# Tuning an antibody against ferrous iron transport protein A

The starting design was an antibody Fv that sat with its heavy chain (HC) against a helix and neighbouring loops of bacterial ferrous iron transport protein A, and its light chain (LC) across the target's strands and N terminus. All structures and binding effects described here were computed, and none was measured in a laboratory.

Target sequence: MRIQMTTLKELPVGGKALIRKVGGNPVLKKRLLIMGVVPGTRVSVDNVAPLGDPIDIALKGFHLSLRKEEAEFIEVEVL

Starting design: VH: QVQLQQSGSELVRPGASVKLSCKASGYTFIFYYMHWVKQRPGQGLEWIGTIFSGNGAAYYDEKFKNKATLTVDTSSSTAFMQLSSLTSEDSAVYFCTRDDYDDGSPWYFAYWGQGTLVTVSA VL: QAVVTQESALTTSPGETVTLTCRSSTGAVTDHIERNWVQEKPDHFFTGLIGDRNNRAPGVPARFSGSLIGHKAALTITGAQTEDESVYFCALITVDIDVFGGGTKLTVL

Folding the sequences together gives this model.
Amino acid sequence: MRIQMTTLKELPVGGKALIRKVGGNPVLKKRLLIMGVVPGTRVSVDNVAPLGDPIDIALKGFHLSLRKEEAEFIEVEVL
Amino acid sequence: QVQLQQSGSELVRPGASVKLSCKASGYTFIFYYMHWVKQRPGQGLEWIGTIFSGNGAAYYDEKFKNKATLTVDTSSSTAFMQLSSLTSEDSAVYFCTRDDYDDGSPWYFAYWGQGTLVTVSA
Amino acid sequence: QAVVTQESALTTSPGETVTLTCRSSTGAVTDHIERNWVQEKPDHFFTGLIGDRNNRAPGVPARFSGSLIGHKAALTITGAQTEDESVYFCALITVDIDVFGGGTKLTVL
């Protein structure tokens, strides 16, 4: 059995994952936490725009659009 | 340090509504999800739903979608659960509980309030 | 909808090793399913005990450990003490909903 770790940026459309770590500089981390992107939150990718940005994700109870620069700092465990 | 202080017990009639509160302290309220859990004697625990305190978005177990309404007041760091159209099946102890994610590893239901007893009396 | 099943009661003695289990009606409990254990002490005093695979909450003694045994989540208490007499709930965290077991009452005589 393998635990696969990646970033939210690399998760394909329809992919589901568990947020493990929110990285980046302190300003970005605080911004992501306030948006509801917190460790322990389950997420799925709804859509990726044609140029790969923004990335639309579903969280419990709501949806967000993220830029690639934000998503690359969100470490996830693939479910 | 993390504390969840719940409102006092309620004795209510069938068909009424009740609003329970959970006041949080010791952490930044808007960064966390809050769960609500029901406990009836001999029934174990039932997850009711979850609300993100930062934006008030709530998500419910299907059994509770038409029973419970979750809200937050960020100015007072308080989460609320309203239970509507009460019946004897709603008599239970209700808890608020918060997840944690120390060191990047989550554990769910890490901190609990003391519970609020709701008794629905015919 | 998933049903999470635990032993209703177990009895052990001080110094013995006891293992509580938690199974899901939807299939084997695997490393992809988050497994959490919560302890209830008298007067509805709940605390988180074990999270993730075996992440002990702060202050939880090392005698408590989480594992997988035979496709079930397991909580093992190695060298049980009288203070461990409690009700223990497992929670299995799925993609869609969080599901609790019915709880195991552990008696330590």
């Amino acid at each position: 059995m393998r635990i696969q770790m990646t970033t939210l940026k690399e998760l394909p459309v329809g992919g589901k994952a568990l947020i493990r770590k929110v990285g980046g500089n302190p300003v970005l981390k605080k911004r992501l936490l306030i948006m509801g992107v917190v460790p322990g939150t389950r997420v799925s990718v709804d859509n990726v725009a044609p140029l790969g940005d923004p990335i639309d994700i579903a969280l419990k109870g709501f949806h967000l659009s993220l830029r690639k620069e934000e998503a690359e700092f969100i470490e996830v465990e693939v479910l | 340090q993390v504390q969840l202080q719940q409102s006092g017990s309620e004795l209510v009639r069938p068909g009424a509504s009740v609003k329970l509160s959970c006041k949080a302290s010791g952490y930044t309220f808007i960064f966390y999800y809050m769960h609500w859990v029901k406990q009836r004697p001999g029934q174990g625990l039932e997850w009711i739903g979850t609300i993100f305190s930062g934006n008030g978005a709530a998500y419910y177990d299907e059994k509770f979608k038409n029973k419970a309404t979750l809200t937050v007041d960020t100015s007072s760091s308080t989460a609320f659960m309203q239970l509507s159209s009460l019946t004897s099946e709603d008599s239970a102890v209700y808890f608020c509980t918060r997840d944690d994610y120390d060191d990047g590893s989550p554990w769910y239901f890490a901190y609990w309030g003391q519970g609020t007893l709701v008794t629905v009396s015919a | 909808q998933a049903v999470v099943t635990q032993e209703s009661a177990l009895t052990t003695s001080p110094g013995e090793t006891v293992t509580l289990t938690c199974r899901s009606s939807t299939g084997a409990v695997t490393d992809h399913i988050e497994r959490n254990w919560v302890q209830e002490k008298p007067d509805h005093f709940f605390t988180g005990l074990i999270g993730d695979r075996n992440n002990r909450a702060p202050g939880v003694p090392a005698r408590f450990s989480g594992s997988l045994i035979g496709h079930k989540a397991a909580l093992t208490i190695t060298g049980a003490q009288t203070e461990d007499e409690s009700v223990y709930f497992c929670a299995l965290i799925t993609v869609d909903i969080d599901v609790f077991g019915g709880g195991t009452k552990l008696t330590v005589l």

Numbering is sequential along each chain and follows no antibody scheme. Antibody residues carry an HC or LC label, and unlabelled residues belong to the target.

The HC contacts were largely aromatic. HC Phe31 rested on Lys30, Leu33 and Ile34 in the helix, HC Phe52 lay between the helix end and Phe62, and HC Tyr33, HC Tyr101 and HC Tyr108 lined the stretch from Gly36 to Thr41. The LC side was more charged, with salt bridges to Arg20, Lys60 and Glu77.

## Trial 1: HC N55L + HC A58I

As a result of HC N55L + HC A58I, predicted affinity fell below that of the starting design, which remained the current lead. In CDR-H2, HC Asn55 had only grazed Phe62, and HC Ala58 had grazed Gly61. The variant could not be placed reliably on the target, and such faint contacts do not explain the loss.

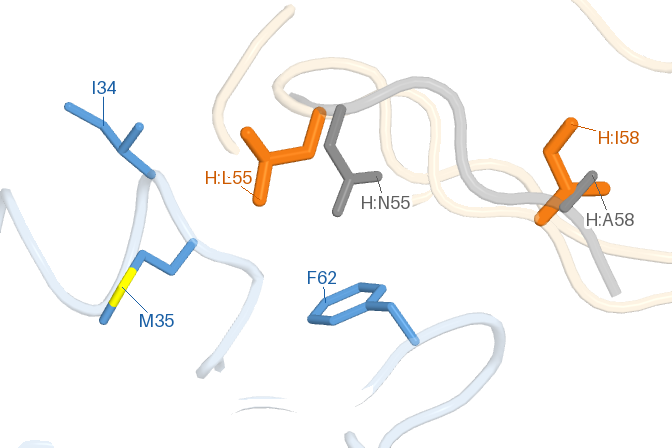
HC N55L + HC A58I near Ile34, Met35 and Phe62, with old side chains gray, new ones orange and target residues blue. These views use one predicted model apiece and draw its polar contacts as dashes; only those that persist from model to model count as bonds in the text.

## Trial 2: HC F31L + LC H32Y

The thing to know about HC F31L + LC H32Y is that it weakened the modelled interaction. HC Phe31 had covered Lys30, Leu33 and Ile34, while LC His32 lay against Met1. No dependable binding arrangement emerged. Leucine may cover the helix less well than an aromatic ring, but either change could have been responsible.

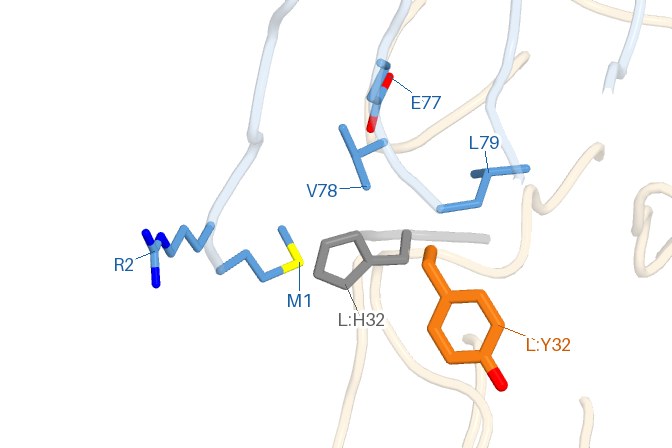
LC H32Y beside Met1, Arg2, Glu77 and Leu79.

## Trial 3: HC F52H

Compared with the current lead, HC F52H was predicted to be far worse. HC Phe52 had nestled against Ile34, Met35, Gly36 and Phe62, and the variant's position was uncertain. With the surrounding antibody residues unchanged, a smaller, more polar ring apparently could not replace that hydrophobic packing.

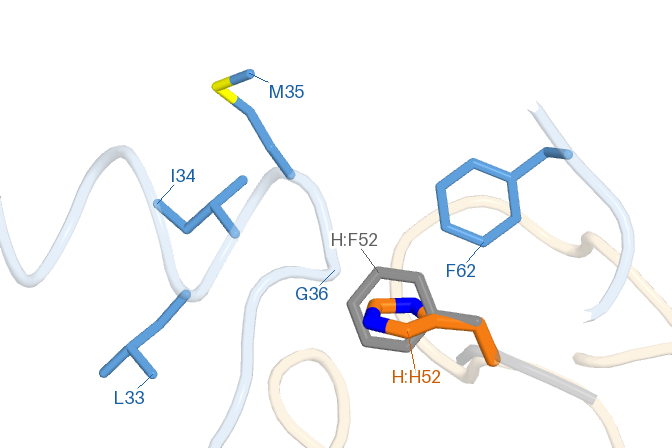
HC F52H laid onto the earlier design's pose, with Ile34, Met35, Gly36 and Phe62.

## Trial 4: HC Y33T + LC D31S

With HC Y33T + LC D31S, much of the predicted affinity was lost. HC Tyr33 had hydrogen-bonded to the Gly36 backbone and touched Val38 and Thr41, while LC Asp31 met Met1. The variant had no trustworthy placement. Threonine may have been too short to make useful contacts here, although its effect was not isolated.

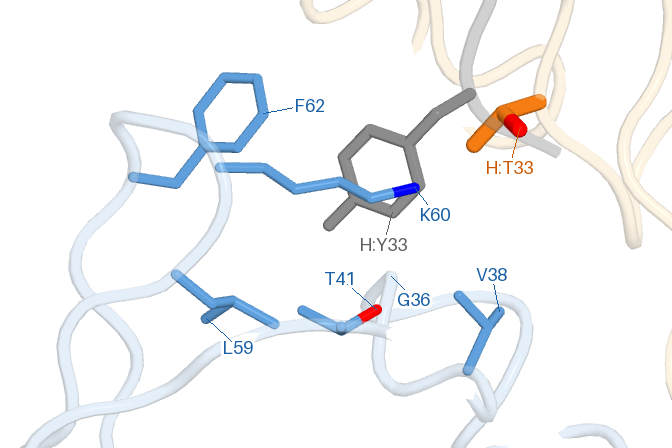
HC Y33T with Gly36, Val38, Thr41 and Phe62.

## Trial 5: LC D98E

LC D98E strengthened the predicted interaction and entered the current lead. In CDR-L3, LC Asp98 had formed a salt bridge with Lys60, whereas the longer glutamate held no consistent contact. Packing also disappeared between HC Phe31 and Lys30, LC Thr30 and Met1, and LC Ile93 and Arg42. The contacts do not explain this gain.

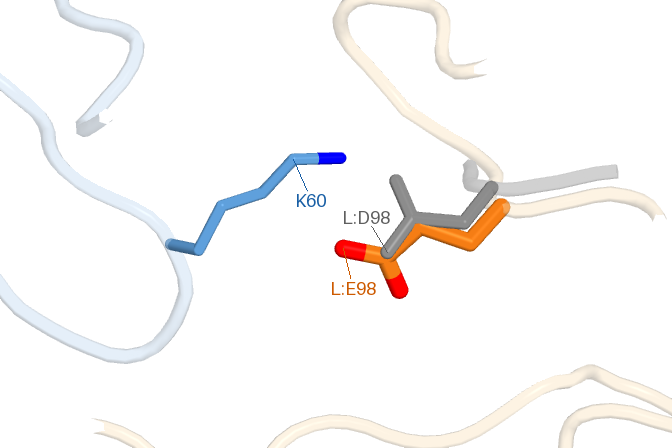
LC D98E beside Lys60.

## Trial 6: HC Y108P

Against the current lead, HC Y108P was computed to be far worse. HC Tyr108, in CDR-H3, had rested on Gly40 and hydrogen-bonded to its backbone and to Arg42. Proline lacks the ring's reach and hydroxyl and also restricts the backbone, which may be why no convincing complex emerged.

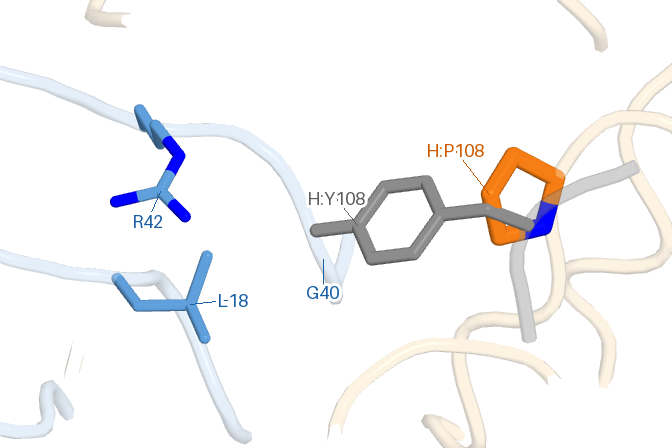
HC Y108P with Leu18, Gly40 and Arg42.

## Trial 7: LC V95F

As a result of LC V95F, predicted affinity rose, and the change was kept. LC Val95 had touched Arg42 and made a backbone hydrogen bond to Lys60. Phenylalanine spread across Lys16, Arg42, Val43 and Ser44, and HC Phe31 regained Lys30. The broad ring probably covered strand surface beyond valine's reach, since even charged side chains offer nonpolar stems for packing.

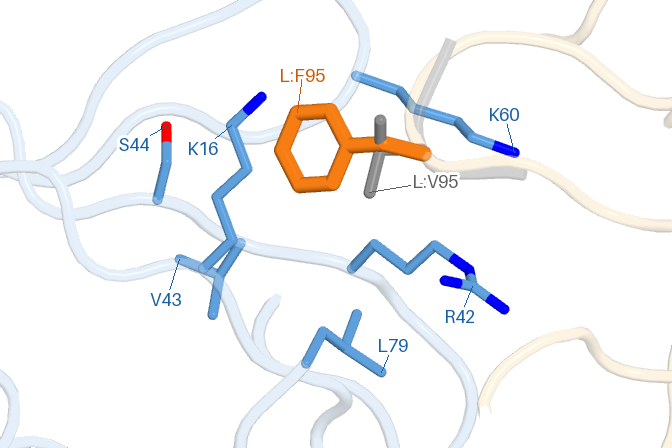
LC V95F with Lys16, Arg42, Val43 and Ser44.

## Trial 8: HC Y33E + HC T50L

HC Y33E + HC T50L greatly weakened the modelled interaction. HC Tyr33 had lain against Val38, Thr41 and Phe62, while HC Thr50 only brushed Lys60. The variant could not be positioned with confidence. A negative charge in that largely nonpolar spot was a plausible cause, though the leucine may have contributed.

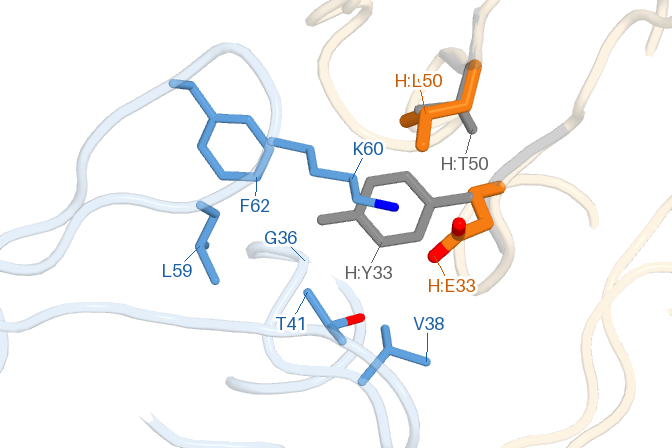
HC Y33E + HC T50L laid onto the earlier design's pose, with Val38, Thr41, Lys60 and Phe62.

## Trial 9: LC H32R + LC E34L

LC H32R + LC E34L was predicted to be better than the current lead and replaced it. In CDR-L1, LC Arg32 kept histidine's contact with Met1 and also reached Leu79, hydrogen-bonding to its backbone. LC Leu34 exchanged glutamate's salt bridges to Arg20 and Arg42 for packing against Leu18. A bridge from LC Glu98 to Lys60, which had appeared in the preceding lead, was also lost. The new contacts may have outweighed these ion pairs, which often contribute little when exposed to water, but neither change was tested alone.

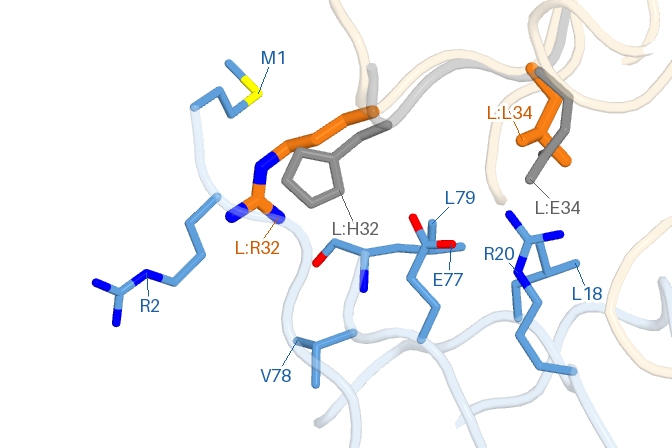
LC H32R + LC E34L with Met1, Leu18, Arg20 and Leu79.

## Trial 10: HC Y101D + LC F95Y

Following HC Y101D + LC F95Y, predicted affinity dropped sharply. HC Tyr101 had covered Val38 and Pro39, and LC Phe95 the strand surface around Arg42. No reliable complex was obtained. Aspartate seems poorly suited to a nonpolar patch, but the added hydroxyl on the LC ring could also have been costly.

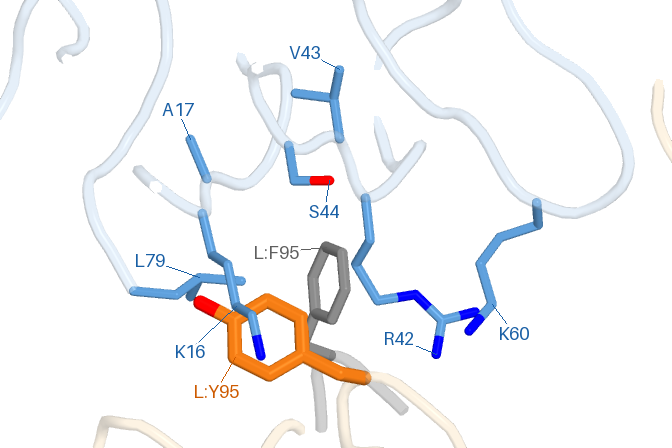
LC F95Y laid onto the earlier design's pose, with Lys16, Arg42, Val43 and Ser44.

## Trial 11: HC F31Y

The thing to know about HC F31Y is that it left the predicted interaction about the same, and it was not kept. Tyrosine retained Ile34 but gave up phenylalanine's contacts with Lys30 and Leu33. An aromatic ring against Ile34 may therefore supply most of what this position contributes.

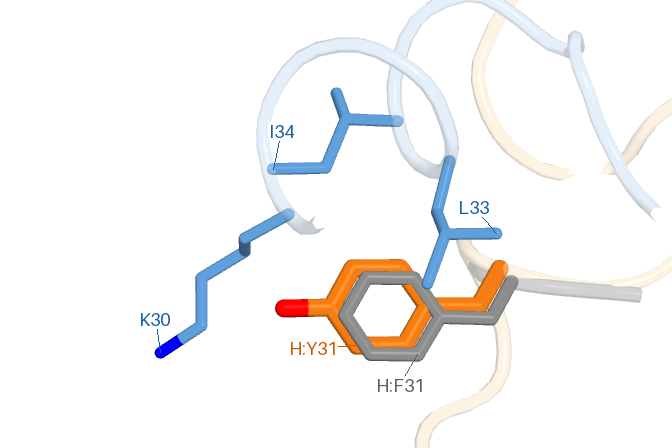
HC F31Y with Lys30, Leu33 and Ile34.

## Trial 12: HC D103I + HC P106D

Relative to the current lead, HC D103I + HC P106D was predicted to be far worse. HC position 103 had no persistent contact before or after. HC Asp106 traded proline's packing against Gly40 for a salt bridge with Arg20, and HC Ser105 gained a hydrogen bond to that arginine. These polar contacts perhaps failed to repay the lost packing and loop rigidity, though the isoleucine cannot be excluded as a cause.

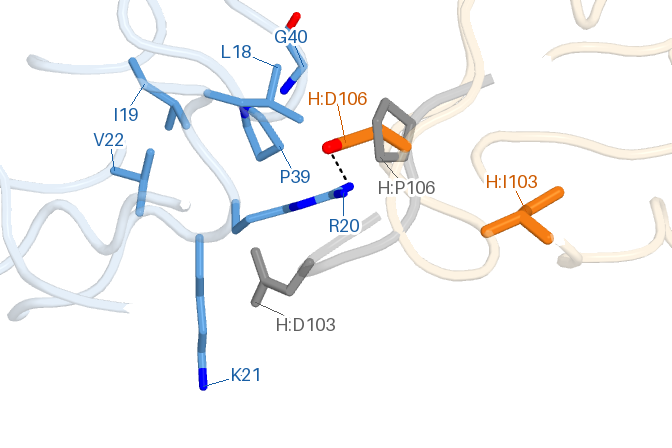
HC D103I + HC P106D with Arg20, Lys21, Pro39 and Gly40.

## Trial 13: HC A58S + LC D31F

With HC A58S + LC D31F, predicted affinity was essentially neither gained nor lost, so the current lead stood. HC Ser58 skimmed Gly61 as alanine had. LC Phe31 lay against Met1, Arg2 and Ile3, where aspartate had scarcely reached Met1, and LC Arg53 picked up Ile3. Chain ends are often mobile, which may explain why the extra packing brought no clear benefit.

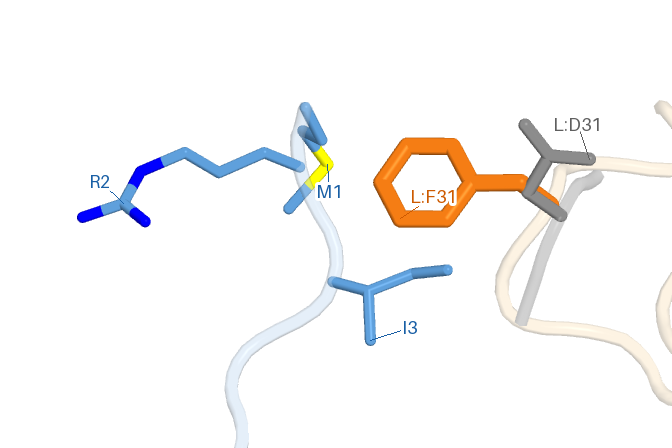
LC D31F with Met1, Arg2 and Ile3.

## Trial 14: HC Y101W + HC P106V

HC Y101W + HC P106V strengthened the computed interaction, and both changes were carried forward. HC Trp101 kept tyrosine's contacts with Val38 and Pro39 and added Leu33. HC Val106 touched Pro39 as well as proline's partner, Gly40. Elsewhere, HC Asp103 gained a salt bridge with Lys21, and LC Arg53 met Ile3. Together, the changes probably wrapped the nonpolar target loop more fully.

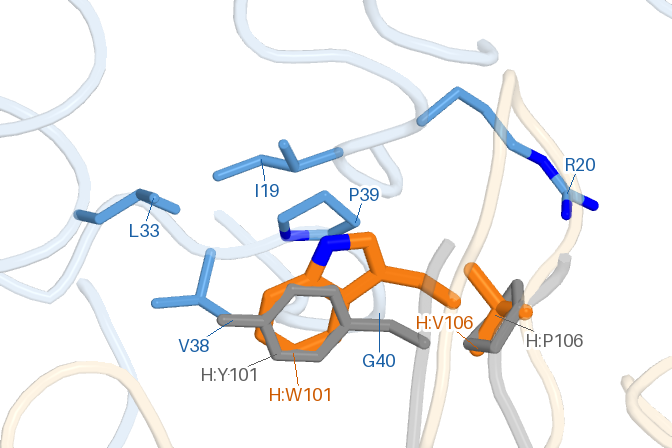
HC Y101W + HC P106V with Leu33, Val38, Pro39 and Gly40.

## Trial 15: HC A57H + HC Y108E

Set against the current lead, HC A57H + HC Y108E was predicted to be worse. HC His57 touched Phe62 as alanine had. HC Glu108 formed a salt bridge with Arg42 but lost tyrosine's packing and hydrogen bond at Gly40. HC Phe31 also lost Lys30, and HC Phe52 lost Met35 and Phe62. As in trial 6, leaving Gly40 may have been costly, although the histidine could share the blame.

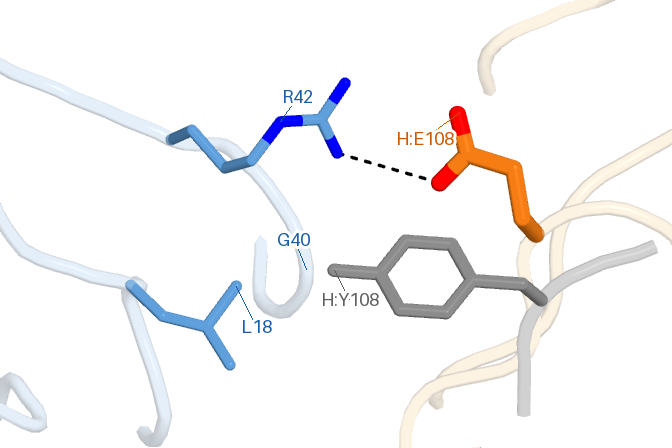
HC Y108E with Leu18, Gly40 and Arg42.

## Trial 16: HC I30D + HC G54L + LC R32Q

As a result of HC I30D + HC G54L + LC R32Q, predicted affinity fell. HC Asp30 lost isoleucine's faint contacts with Leu33 and Ile34, while HC Leu54 pressed against Ile34, which glycine had only grazed. LC Gln32 rested on Met1, where arginine had by now only brushed Met1 and Leu79. HC Phe52 lost Ile34 and Met35, and LC Phe95 lost its backbone hydrogen bond to Lys60. The leucine may have crowded HC Phe52 off the helix, but it was not tested alone.

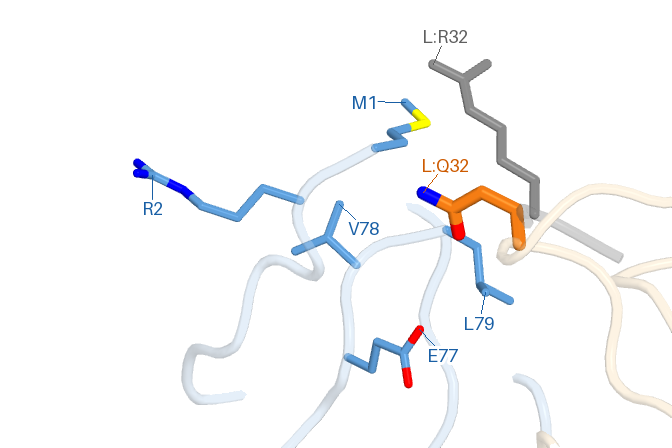
LC R32Q with Met1, Arg2, Glu77 and Leu79.

## Trial 17: HC Y33N + HC F52H + HC D100G

The thing to know about HC Y33N + HC F52H + HC D100G is that it strengthened the predicted interaction and became the current lead. HC Asn33 hydrogen-bonded to Thr41, replacing tyrosine's packing against Thr41 and Phe62. HC His52 kept Ile34 and Gly36, gave up Met35, Val38 and Phe62, and hydrogen-bonded to the Leu33 backbone. HC Asn55 gained a hydrogen bond to the Met35 backbone. HC position 100 had no stable contact either way.

HC F52H alone had been strongly unfavorable in trial 3, so context mattered. A smaller neighbour and a more flexible CDR-H3 may have let histidine reach the exposed backbone at the helix end, though changes kept in between could also have helped.

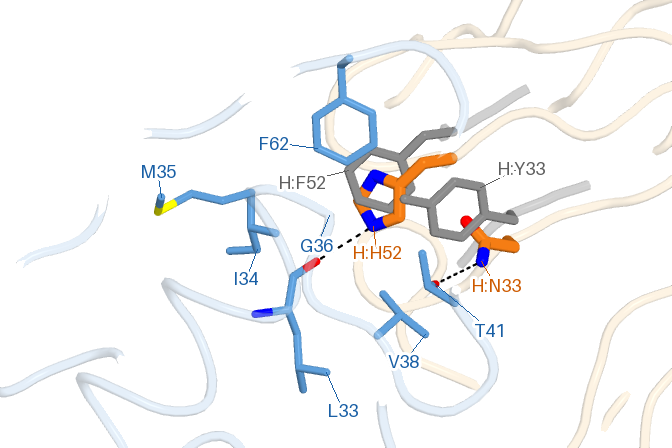
HC Y33N + HC F52H with Leu33, Ile34, Met35, Gly36 and Thr41.

## Trial 18: HC I30D

HC I30D was predicted to be roughly equivalent to the current lead and was not kept. HC Ile30 had leaned on Ile34, whereas aspartate only skimmed Leu33 and Ile34. The position appeared tolerant, which suggests that the loss in trial 16 came from the other changes, although the lead differed then.

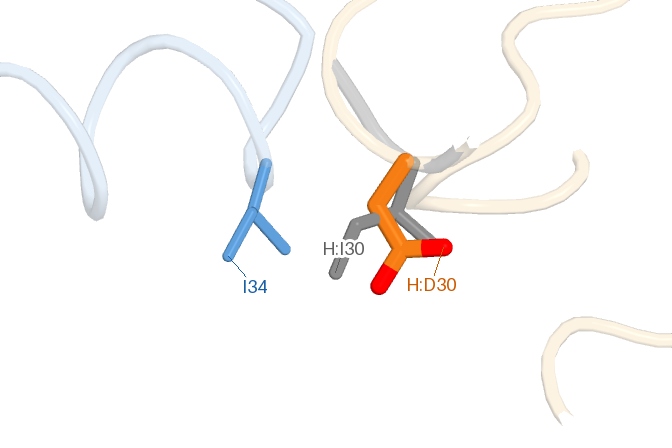
HC I30D beside Ile34.

## What the predictions favor

The best design came from trial 17. It had a confidently modelled interface and was predicted to bind far better than the start. It carried HC Y33N + F52H + D100G + Y101W + P106V and LC H32R + E34L + V95F + D98E.

Final design: VH: QVQLQQSGSELVRPGASVKLSCKASGYTFIFYNMHWVKQRPGQGLEWIGTIHSGNGAAYYDEKFKNKATLTVDTSSSTAFMQLSSLTSEDSAVYFCTRDGWDDGSVWYFAYWGQGTLVTVSA VL: QAVVTQESALTTSPGETVTLTCRSSTGAVTDRILRNWVQEKPDHFFTGLIGDRNNRAPGVPARFSGSLIGHKAALTITGAQTEDESVYFCALITFDIEVFGGGTKLTVL

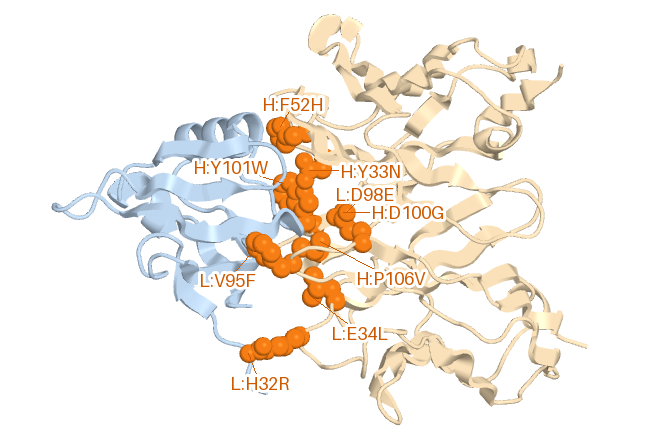
The whole final complex, with the target pale blue, the binder pale orange and side chains that differ from the start as orange spheres.

The predictions favored nonpolar coverage of the target's helix and the loop after it. That meant an aromatic ring at HC 31 against Ile34, tryptophan at HC 101 together with valine at HC 106 around Pro39, and tyrosine at HC 108 bonded to the Gly40 backbone. Hydrogen-bonding asparagine at HC 33 and histidine at HC 52 were favored as a set with glycine at HC 100. On the strands, the preferences were phenylalanine at LC 95, glutamate at LC 98, which finally paired with Arg42, and leucine at LC 34 against Leu18, introduced alongside arginine at LC 32. Salt bridges from LC Asp52 to Arg20, LC Arg53 to Glu77 and HC Asp103 to Lys21 accompanied this packing.

The predictions argued against proline at HC 108 and against histidine at HC 52 on its own. Designs with acidic residues at HC 33, 101, 106 or 108 also fared worse, even when a new salt bridge formed, although each carried a second change. Extra packing at the target's N terminus brought no clear predicted gain.